Substitutions in a nanobody designed against an acylphosphatase

The target is an acylphosphatase from Planctomycetia, or possibly one domain of it: MERLFIRYTGRVQGVGFRVTVADLAADFEVVGRVCNVDDRSVQLEVEGEDEELLRFREAIAHRLHRHIVTAEENWSAIGQASWSDFAVAQDKRL

The starting binder is a nanobody (VHH) of 123 residues: QVQLVESGGGLVQAGGSLRLSCAASESISSFLFMGWFRQAPGPEREFVATISIDDGITYYRNSVKGRFTISRDNAKNTVYLQMNNMKPEDTAVYYCAALLGRGGSYSHSKFYWGQGTQVTVSS

The site centers on a target helix carrying E51, L54, R55, R57, E58, A59 and H62, flanked by D27 and F28 and by a strand bearing A71, E73 and W75. It mixes exposed hydrophobic side chains with many charged ones, mostly acidic. The nanobody meets it with all three complementarity-determining regions (CDRs) and part of its framework. Residues are numbered sequentially along each chain, without an antibody numbering scheme.

All structures and binding effects described here are computed, and none has been measured. Each round modifies the reference, the best design so far, and is compared with it.

Round 1 makes the substitution L32V in CDR1, which is predicted to strengthen binding greatly. Leucine has no steady contact with the target, whereas the shorter, beta-branched valine rests against target E58. The framework gains too: binder F37 reaches target D50, binder E44 hydrogen bonds to the backbone of target M1, and binder R61 forms a salt bridge with target E2. Such distant changes suggest that valine lets the whole nanobody seat itself better. This variant becomes the reference.

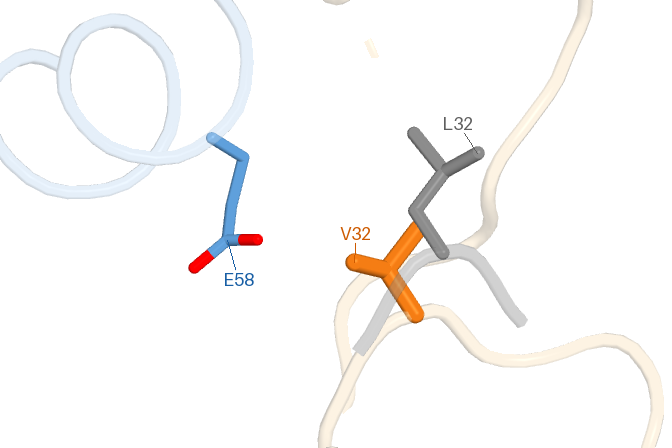
L32V beside target E58, with the old side chain in gray, the new one in orange and target residues in blue. Here and below, any dashes link polar atoms that lie close in one sampled model; a bond that most other predictions lack is treated as absent in the text.

Round 2 tries S109G in CDR3 and gives a much poorer predicted binder. The hydrogen bond from this position to target R55 uses the backbone, so it survives, but the nanobody shifts on the target. Binder V32 loses target E58, binder F33 loses target L54, and binder F37 loses target D50. New contacts, from binder E44, F47 and T50 to target W75, R57 and E58 respectively, apparently do not compensate. Glycine's flexibility may permit a less favorable pose in this particular design. The reference keeps S109.

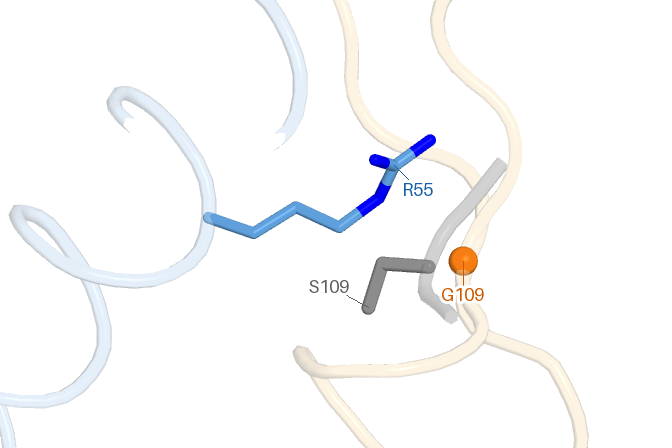
S109G with target R55.

Round 3 combines F33W in CDR1 with S105N and S107E in CDR3. Together they are predicted to weaken binding sharply, and the variant cannot be placed reliably on the target. In the reference, binder F33 lies against target L54 and E58, binder S105 grazes target F28 and A59, and binder S107 sits against target D27 and F28. Tryptophan might crowd the helix, and glutamate might be repelled by D27, but the effects cannot be separated. None of the three is kept.

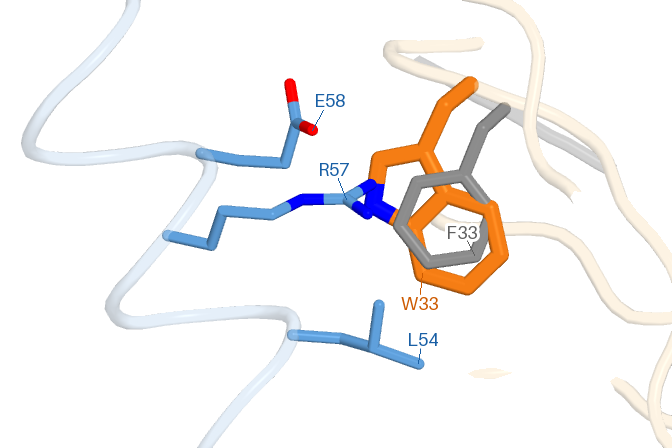
F33W with target L54, R57 and E58.

In round 4, Y59D in CDR2 is predicted to weaken binding greatly, leaving the arrangement of the complex uncertain. The tyrosine lies against target R57 and E73. Aspartate could in principle pair with the arginine, but it gives up the broad aromatic surface and brings a negative charge toward E73. Either cost could account for the result, and Y59 stays.

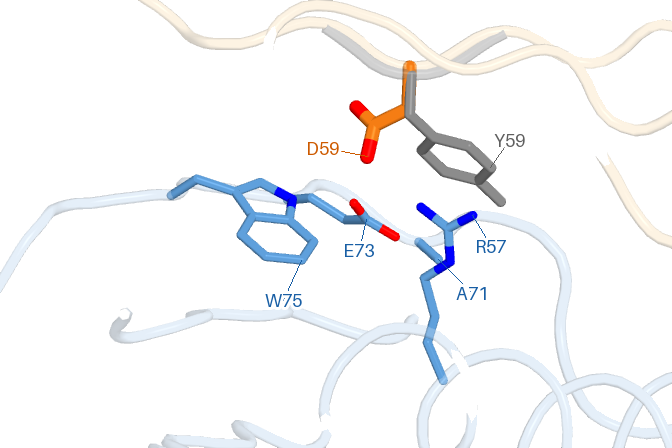
Y59D, laid onto the earlier design's pose, with target R57, A71, E73 and W75.

Round 5 introduces V32G, which makes a poorer predicted binder. Glycine only brushes target E58, where valine sits firmly. Binder L99 gains contact with target R55, but the links from binder E44 and R61 to target M1 and E2 disappear. Since both leucine and glycine fare worse than valine, the position seems to suit a compact side chain that still has some bulk. V32 is retained.

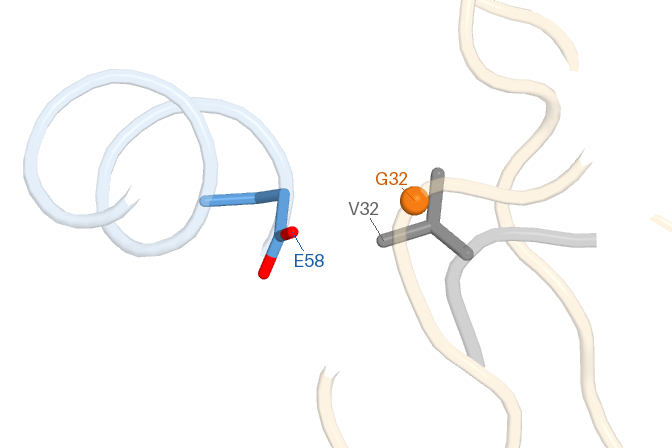
V32G beside target E58.

Round 6 tests F33L in CDR1, and the substitution is predicted to strengthen binding. Phenylalanine touches target L54 and E58, while leucine keeps only E58. Binder T50 now meets target L54, however, and binder L99 meets target R55. A smaller hydrophobic residue may leave room for its neighbors to settle against the helix. The new reference carries V32 and L33.

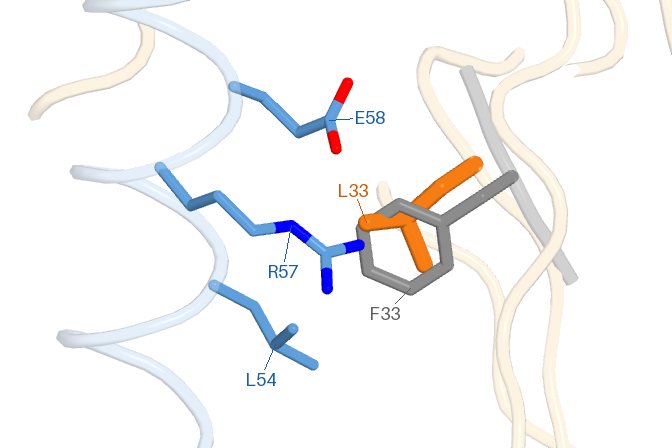
F33L with target L54, R57 and E58.

Round 7 makes S107P in CDR3, with essentially no change in predicted binding. Proline lies against target D27 and F28 just as serine does. The serine hydroxyl thus seems dispensable, and the loop in this design appears to tolerate proline's restricted backbone. With no gain, the reference keeps S107.

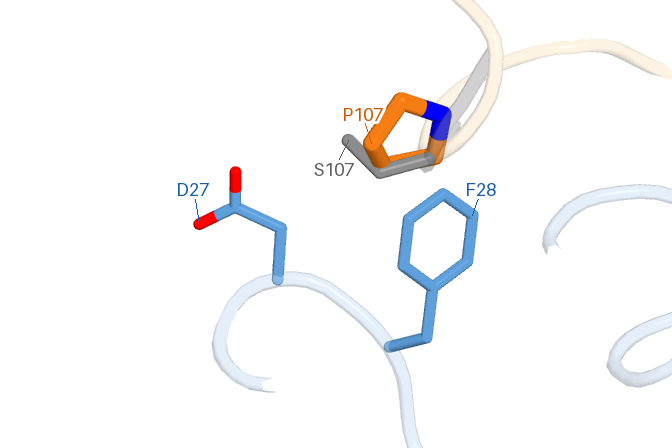
S107P with target D27 and F28.

Round 8 joins S52G in CDR2 with L99E and G104S in CDR3. The result is a far poorer predicted binder, for which no dependable binding position emerges. In the reference, binder S52 hydrogen bonds to target E58, binder L99 lies along target R55, and binder G104 skims target H62. Glycine removes the hydroxyl that serves E58. Glutamate might look like a partner for R55, but it replaces a hydrophobic contact with a charge on an already acidic face. These are possible explanations only, since no substitution is tested alone, and all three are dropped.

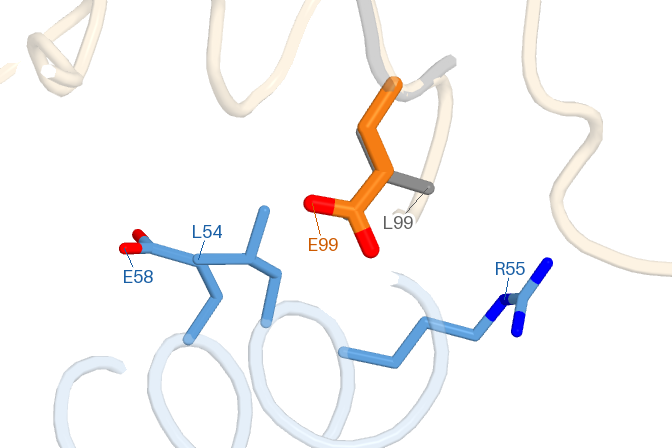
L99E, laid onto the earlier design's pose, with target L54, R55 and E58.

In round 9, Y59W is predicted to weaken binding substantially. Tryptophan keeps the tyrosine's contacts with target R57 and E73 and also reaches target A71, so the contacts do not explain the loss. Taken with Y59D, the result suggests that the position depends on tyrosine's particular size and shape, or perhaps its hydroxyl, and that an aromatic ring is not sufficient. Y59 again stays.

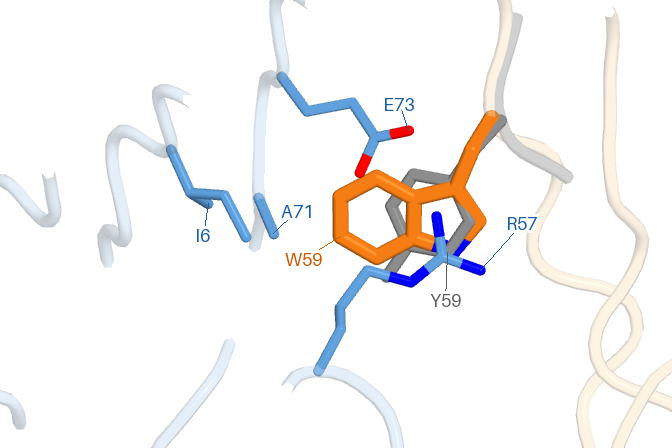
Y59W with target I6, R57, A71 and E73.

Round 10 substitutes Y106V in CDR3 and yields a poorer predicted binder. Tyrosine spreads across target E58, A59 and H62. Valine keeps A59 and touches target F28 and R55, but lets go of E58 and H62, while binder R61 loses contact with target W75. The long, flat ring probably covers this stretch of helix in a way that a short side chain cannot. The reference retains Y106.

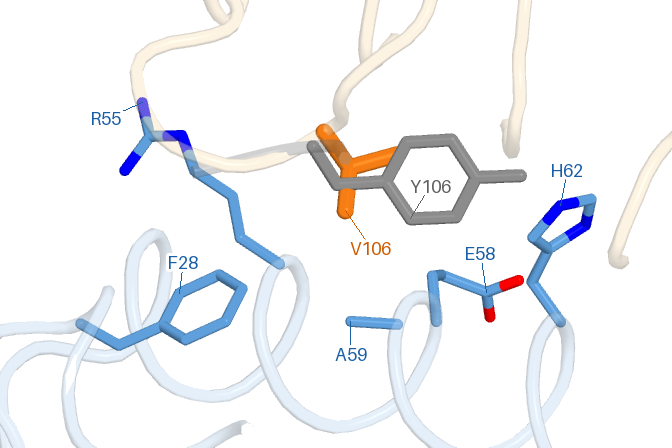
Y106V with target F28, R55, E58, A59 and H62.

Round 11 brings together T50S and S52D in CDR2 and F111Y in CDR3. The set is predicted to weaken binding severely, and the modelled complex is too uncertain to interpret. In the reference, binder T50 touches target L54 and hydrogen bonds to target R57, binder S52 hydrogen bonds to target E58, and binder F111 nestles among target E51, L54 and R55. Aspartate facing E58 is a plausible cause, but losing threonine's methyl group or adding a hydroxyl to the snugly placed ring could also matter. The reference is unchanged.

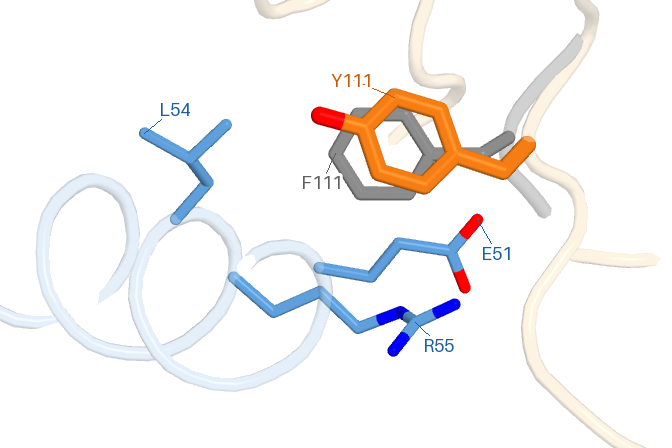
F111Y, laid onto the earlier design's pose, with target E51, L54 and R55.

Round 12 applies S109G to the current reference, where it is predicted to strengthen binding. The backbone hydrogen bond to target R55 persists, and the contacts offer no clear reason for the gain. The same substitution was strongly unfavorable in round 2, and the only sequence difference is that binder position 33 now holds leucine in place of phenylalanine. Glycine's freedom may therefore help only when CDR1 fits the helix well. G109 joins the reference.

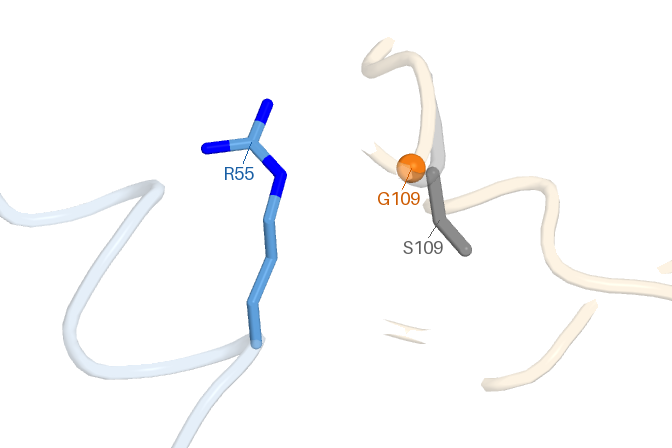
S109G beside target R55.

Round 13 returns to S107P, which now makes a poorer predicted binder. Proline keeps target F28 and reaches target A59, but leaves target D27. Binder Y106 loses target E58 and A59, and binder L33 loses the contact it makes with target L54 in this reference. Proline was neutral alongside S109, so the loop containing G109 may favor a shape that proline cannot accommodate. S107 remains.

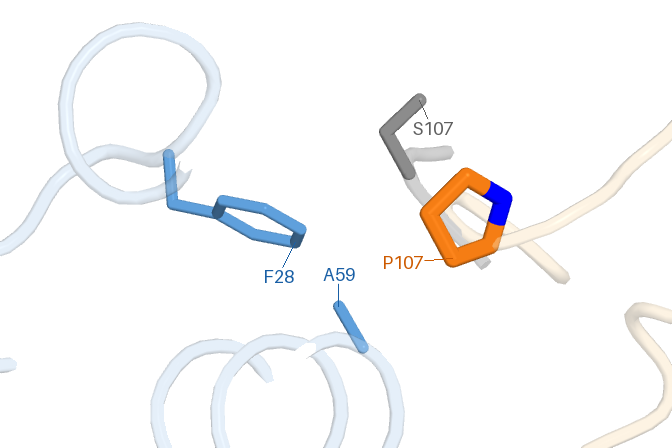
S107P, with the old binder laid onto the new pose, beside target F28 and A59.

In round 14, the CDR3 substitution H108W is predicted to weaken binding greatly, and no trustworthy model of the complex results. Histidine makes no steady contact with the target, so lost contacts cannot explain the outcome. The larger ring might disturb the loop or crowd the nearby target helix. The reference keeps H108.

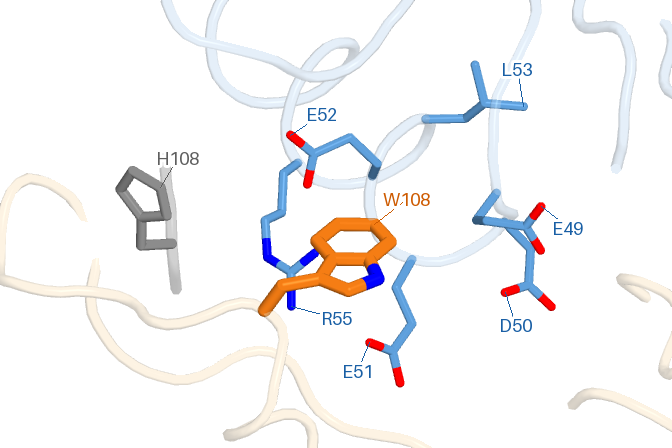
H108W, laid onto the earlier design's pose, with target E49, D50, E51, E52, L53 and R55.

Round 15 changes CDR3 with Y106E, S107A and G109K, producing a poorer predicted binder. Glutamate at 106 keeps target A59 but loses target E58 and H62. Alanine at 107 still meets target D27 and F28, and lysine at 109 preserves the backbone hydrogen bond to target R55. The loss at 106 echoes Y106V and is a likely contributor, though lysine's positive charge near R55 may also count. The set is not carried forward.

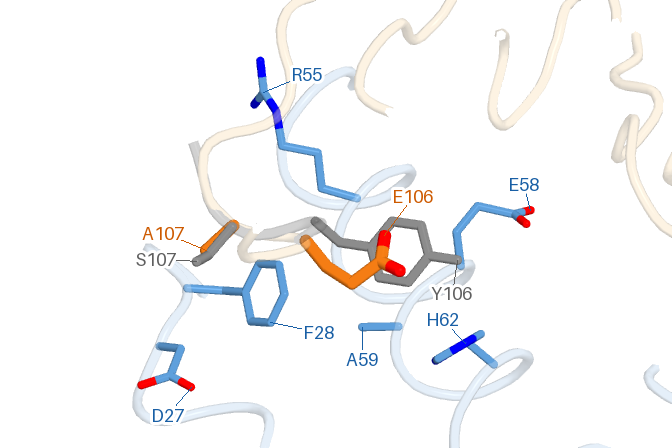
Y106E and S107A with target D27, F28, R55, E58, A59 and H62.

Round 16 combines S52T in CDR2 with G101L and S107A in CDR3, and the combination is predicted to strengthen binding. Threonine maintains the hydrogen bond to target E58 while adding a methyl group. Alanine maintains the contacts with target D27 and F28, and neither glycine nor leucine at 101 touches the target steadily. The contacts thus leave the gain unexplained. Better-ordered loops are one possibility, but no single substitution can be credited. All three enter the reference.

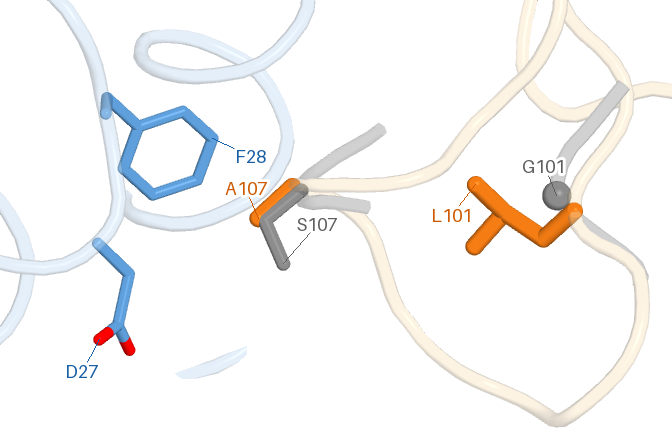
S107A and G101L, shown with target D27 and F28.

This reference is the best design overall. It carries L32V, F33L, S52T, G101L, S107A and S109G, has a confidently modelled interface, and is a far better predicted binder than the starting nanobody.

Its sequence is: QVQLVESGGGLVQAGGSLRLSCAASESISSFVLMGWFRQAPGPEREFVATITIDDGITYYRNSVKGRFTISRDNAKNTVYLQMNNMKPEDTAVYYCAALLLRGGSYAHGKFYWGQGTQVTVSS

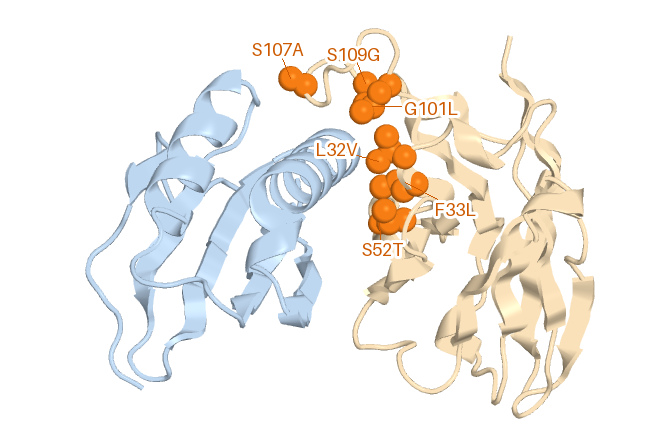
The whole final complex, with the target in pale blue, the binder in pale orange and the side chains that differ from the start as orange spheres.

For this target, the predictions favor a binder that fits closely along the helix from E51 to H62. Around target E58, they favor compact hydrophobic residues, valine at binder position 32 and leucine at 33, together with a small hydroxyl-bearing residue at 52. Tyrosine is preferred at 59, against target R57 and E73, and at 106, where it spans target F28, E58, A59 and H62 and hydrogen bonds to H62. Position 107 suits a small neutral residue against target D27 and F28. Position 109 binds target R55 through its backbone, with glycine favored when L33 is present.

The best model also retains binder T50, L99 and F111 around target L54 and R55, although these were changed only in combinations. The framework extends the interface, with binder F37 on target L54, binder F47 on target W75, binder R45 in a salt bridge with target D50, and binder W113 hydrogen bonded to target E51.

The predictions disfavor tryptophan at binder positions 59 and 108, loss of the ring at 106, glycine at 32, and proline at 107 alongside G109. They also argue against adding acidic residues to this largely acidic interface: every variant that did so is a poorer predicted binder, although only Y59D was tested alone.